The surface this nanobody covers on a phage tail assembly protein from Nevskia sp. combines helices bearing acidic side chains, a little strand structure and a loop containing a proline.

The target sequence: MKTITGTLRDGITISGKTHLEFELREPTTDDLFEAEDEAGTDTPLKFNGAVIARTLVRCGTFNGPFTFQMIRKLTRRDYVTLSNAMKEAEKLGEG

The starting nanobody: EVQLVESGGGLVQTGDSLRLSCAASGSTSNFYSMAWFRQAPGKQRELVARVFSSGYTTYADFAKVRFTISRDTAKQTVYLQMSSLRPEDTAVYYCAVAYRSDQYWGQGTQVTVSS

Numbering runs sequentially along each chain, with no antibody scheme. At the outset, CDR1 faces the target's helices, CDR2 reaches the strand residues R25 and V57, and CDR3 and the framework meet the target's loop around P65. All structures and binding effects here are computational estimates, untested by experiment. Each candidate carries mutations in the binder and is compared with the reference, the best design so far.

Does the Y56->T candidate gain or lose affinity? It is predicted to lose a great deal. This CDR2 tyrosine lies against the target's M1, T3 and R25, and with threonine no reliable complex emerges. In this setting, the shorter side chain probably gives up needed contact.

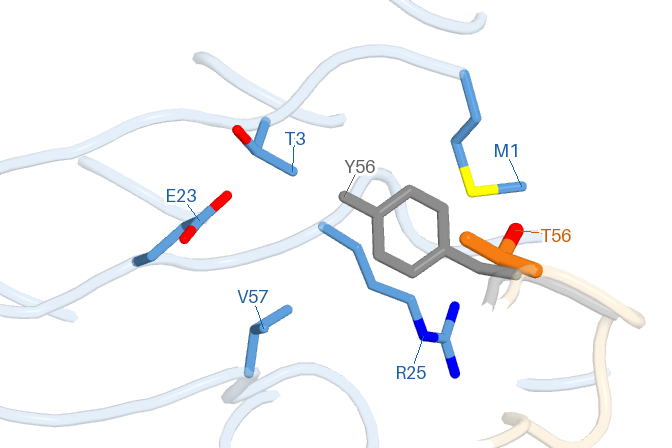
Y56->T overlaid on the reference pose, with the old side chain gray, the new one orange, and target M1, T3 and R25 blue. Dashes in these pictures mark polar contacts in a single prediction; only those that persist from model to model count as bonds in the text.

Do F52->K, Y99->A and S101->M improve recognition of the target? No, predicted recognition worsens sharply, and the binder's placement becomes uncertain. F52 in CDR2 rests on target R25, L56 and V57, whereas the two CDR3 residues only graze the surface. A positive lysine beside R25 is a plausible culprit, though the mutations are not separated.

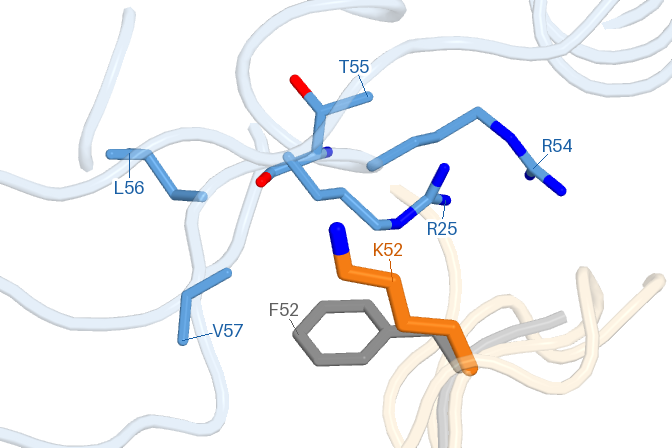
F52->K overlaid on the reference pose, near target R25, L56 and V57.

Will the target be bound less tightly after Y56->F and A98->S? Yes, far less tightly in the prediction, with no dependable binding mode. One mutation removes the hydroxyl from the ring beside target M1, T3 and R25; the other adds a hydroxyl where CDR3 meets target P65. Either shift in polarity could be responsible.

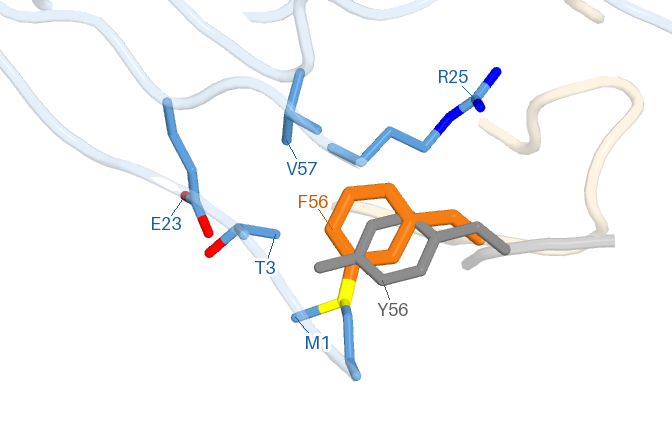
Y56->F beside target M1, T3 and R25.

Can you explain what N30->D, S53->H and R100->L do to binding? They severely impair modelled binding, and no clear complex remains. In the reference, binder N30 hydrogen-bonds to target E34, binder S53 to target D31 and R54, and binder R100 lies against target E38. Adding an acid and removing a base probably suits this acidic patch poorly, and histidine may crowd the serine's site.

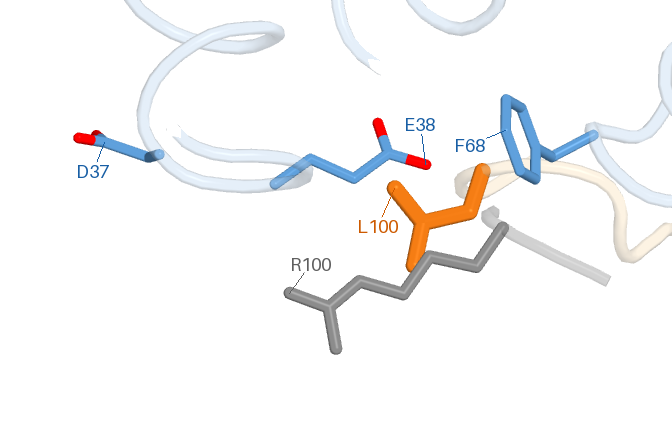
R100->L overlaid on the reference pose, near target D37, E38 and F68.

What does S101->N do to binding? It strengthens predicted binding, and this candidate becomes the reference. The CDR3 serine only brushes target T67 and Q69, while asparagine settles against Q69 and hydrogen-bonds to its backbone. The longer amide seems to bridge a gap, and neighbouring binder R100 gains a hydrogen bond to the backbone of target E38.

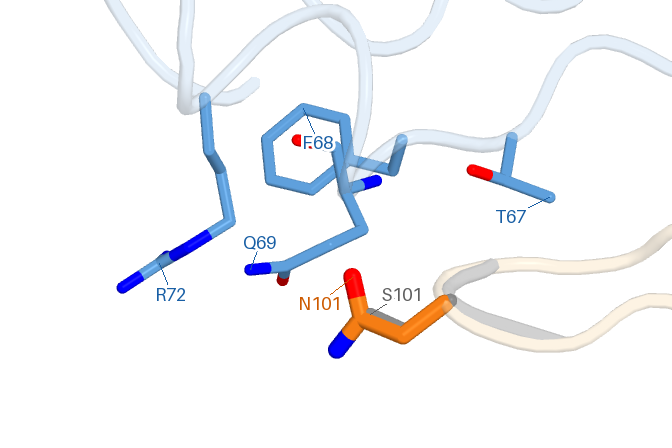
S101->N beside target T67, F68, Q69 and R72.

Are Y32->A, A96->L and Y99->P likely to harm binding? Yes, they are predicted to be very harmful, leaving no convincing fit. Y32 in CDR1 hydrogen-bonds to target E38 and also contacts A53, R54 and T67, a span alanine cannot cover. In CDR3, proline replaces another ring touching target E38 and leucine adds bulk near target P65, so all three may contribute.

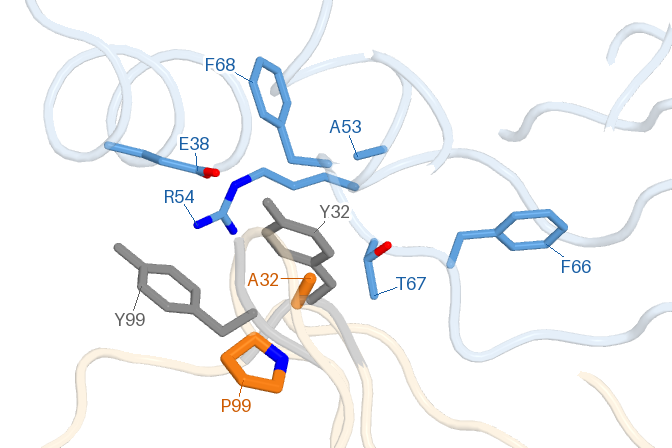
Y32->A and Y99->P overlaid on the reference pose, near target E38, A53, R54 and T67.

Does pairing Y56->T with Q103->A gain or lose affinity? It gains a great deal of predicted affinity, and both mutations enter the reference. Threonine keeps contact with target M1 but lets go of R25, while alanine in CDR3 stays against target P65 without glutamine's hydrogen bond to its backbone. Binder R50 now rests on target V57, and binder S54 trades a hydrogen bond to target R25 for contact with target T28. The smaller residues may let the binder settle differently; since Y56->T alone fares badly in the starting design, context evidently matters.

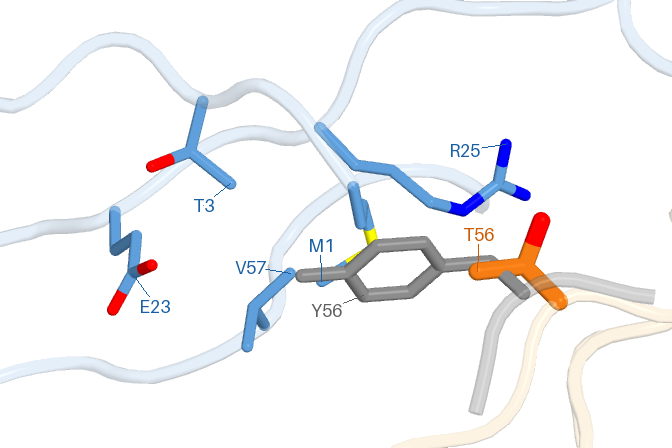
Y56->T beside target M1, R25 and V57.

Do Y32->F, R50->G and D102->L confer better recognition? No, computed recognition is much worse, with no settled orientation. Phenylalanine lacks the hydroxyl for bonding to target E38, and glycine strips CDR2 of an arginine that hydrogen-bonds to the backbone of target V57 and N63. These losses look more serious than replacing D102, which only skims target T67, but none is tested alone.

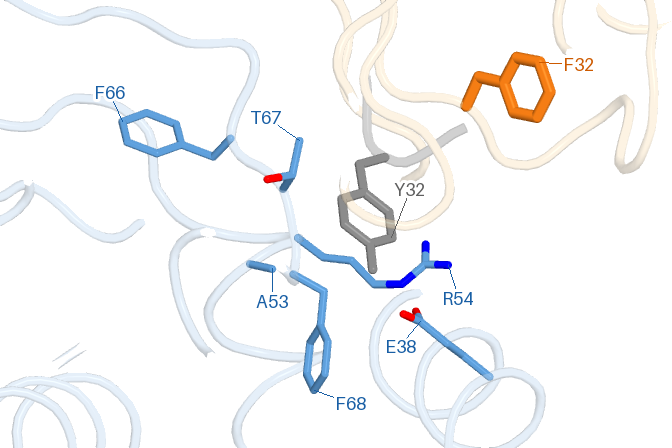
Y32->F overlaid on the reference pose, near target E38, A53 and R54.

Will the target be held less tightly after A98->M, N101->D and A103->S? Yes, much less tightly by prediction, and the complex is poorly defined. Methionine may be too large beside target P65, F66 and T67. Aspartate loses the donor group that probably bonds to the backbone of target Q69, and serine puts polarity against P65.

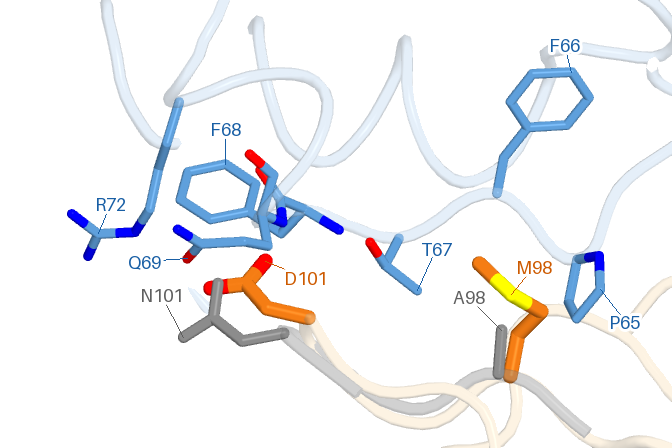
N101->D and A98->M overlaid on the reference pose, near target P65, T67 and Q69.

How would you describe the effect of F52->E, S54->Y and R100->Y? They greatly impair predicted binding, and no trustworthy arrangement is found. An acid replaces the ring on target R25, L56 and V57, a bulky ring replaces the serine at target T28, and the positive charge beside target E38 disappears. Any of these could explain the result.

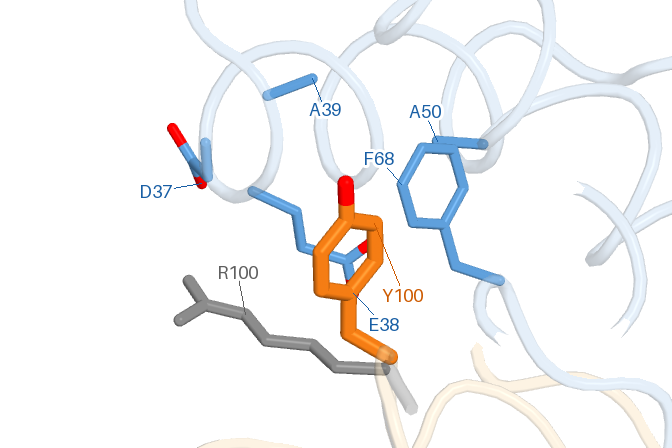
R100->Y beside target D37, E38 and F68.

What do A96->V, R100->K and D102->Y do to binding? They weaken it in the model. Valine sits more fully against target P65, lysine preserves arginine's contact with target E38 and backbone hydrogen bond with target F68, and tyrosine hardly reaches target T67. Binder R50 no longer lies against target V57, but the contacts at the mutated positions do not explain the decline.

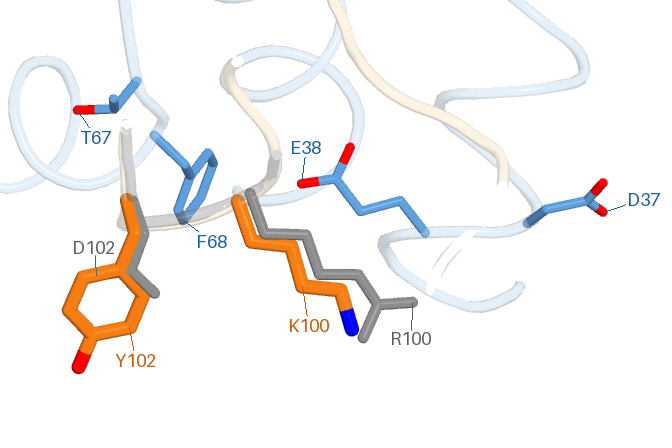
R100->K and D102->Y beside target E38, T67 and F68.

Is the reversal T56->Y likely to be harmful? Yes, binding is expected to suffer. Tyrosine again spans target M1, T3 and R25, and binder S54 recovers its hydrogen bond to R25. However, the packing of binder R50 on target V57 and of S54 on target T28 is lost. With A103 present, the arrangement around threonine appears preferable, although threonine itself touches less.

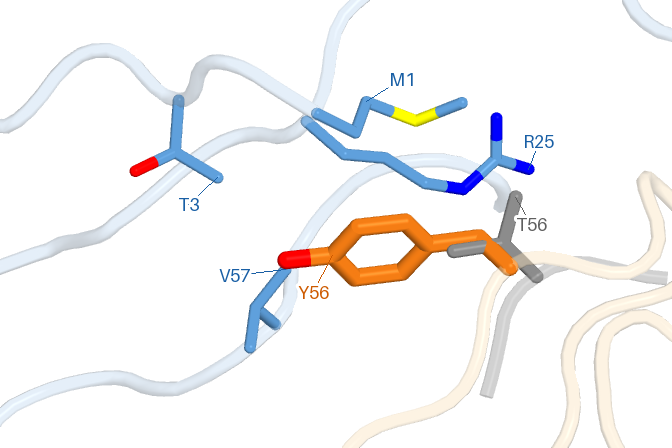
T56->Y beside target M1, T3, R25 and V57.

Does the N101->S candidate gain or lose affinity? It loses predicted affinity. The hydrogen bond to the backbone of target Q69 gives way to glancing contacts, supporting the amide's value. This candidate still forms a defined complex and differs from the first only by Q103->A, which suggests that alanine helps the binder accommodate T56.

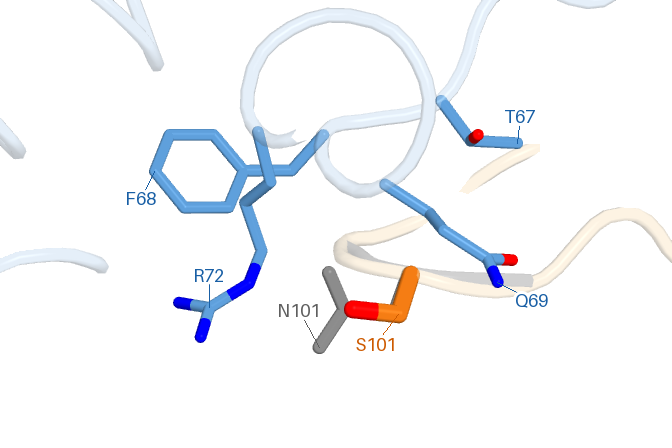
N101->S beside target T67, F68, Q69 and R72.

Does R100->I improve recognition? No, modelled recognition worsens drastically, and the binder has no assured position. Arginine lies along target E38 while its backbone pairs with that of target F68. Isoleucine offers the acid no complementary charge, and its branching near the main chain may disturb that pairing.

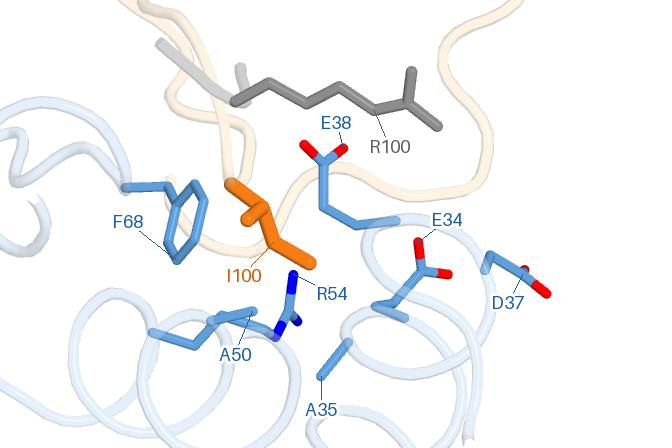
R100->I beside target E34, D37, E38 and F68.

Will binding be less tight after S54->G and V97->P? Yes, it is predicted to be far looser, without a credible complex. Serine contacts target T28, while valine scarcely meets target P65. Glycine may make CDR2 too flexible, or proline may distort the base of CDR3.

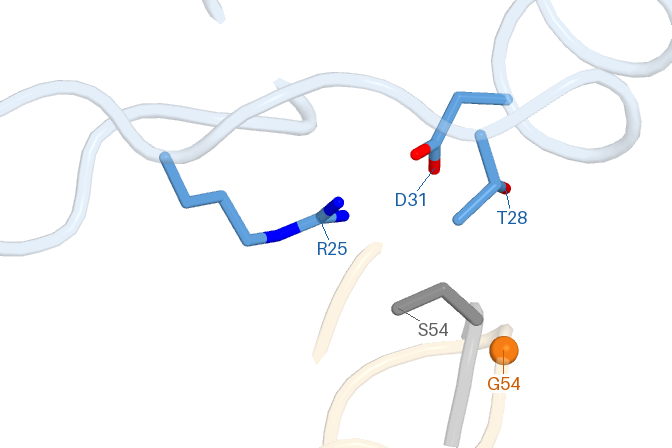
S54->G overlaid on the reference pose, near target R25, T28 and D31.

Can you explain what T28->V, S54->E and Y99->I do to binding? They enhance predicted binding, and all three are kept. Glutamate retains serine's contact with target T28, extends to D30 and D31, and forms a salt bridge with target R25, which may outweigh the like charge of nearby D31. Binder positions 28 and 99 make no steady contact before or after, though indirect effects remain possible. Elsewhere, binder N30 and F52 gain contacts with target R54, as binder Y32 does with target F68, while the packing of N30 on target E34 and of binder N101 on target Q69 lapses.

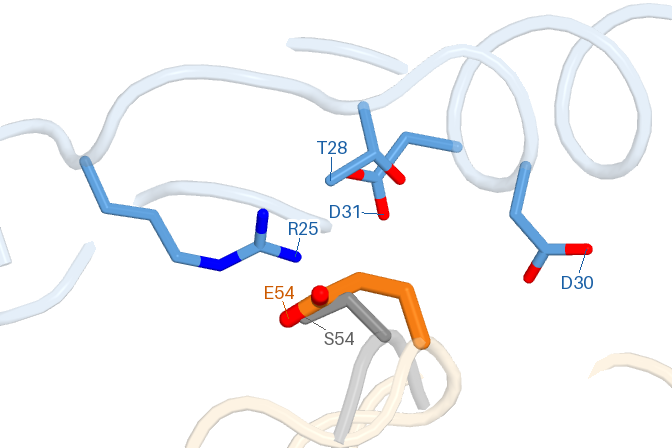
S54->E beside target R25, T28, D30 and D31.

This candidate is the best overall. It carries T28->V, S54->E, Y56->T, Y99->I, S101->N and Q103->A, has a confidently modelled interface, and is predicted to bind far better than the start.

Its sequence: EVQLVESGGGLVQTGDSLRLSCAASGSVSNFYSMAWFRQAPGKQRELVARVFSEGTTTYADFAKVRFTISRDTAKQTVYLQMSSLRPEDTAVYYCAVAIRNDAYWGQGTQVTVSS

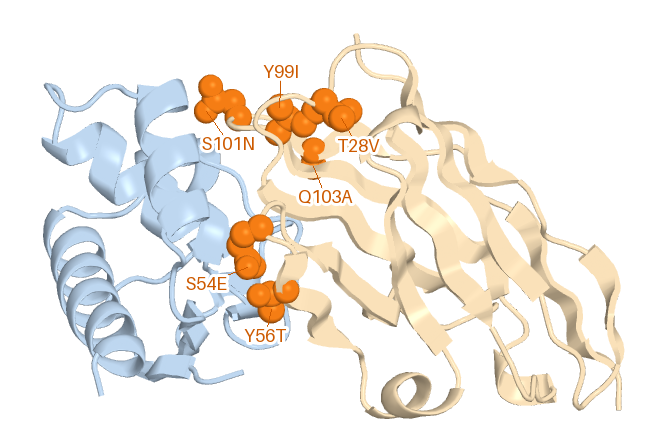
The whole final complex, with the target pale blue, the binder pale orange, and side chains that differ from the start as orange spheres.

What, then, does this target want from a binder? The predictions favor keeping tyrosine at 32 against target E38, A53 and R54, phenylalanine at 52 over target R25 and V57, and R50 and S53 as hydrogen-bond partners, although these are only ever mutated in groups. Single mutations support arginine at 100, which ends in a salt bridge with target E38, and asparagine at 101 for the backbone of target Q69.

They also favor threonine at 56 when paired with alanine at 103, and probably an acid at 54 facing target R25, while framework F37 and W105 rest on target P65. They disfavor losing the positive charge at 100, and combinations that strip the rings from 32 or 52, put glycine at CDR2 contacts, or introduce proline or extra bulk near the start of CDR3.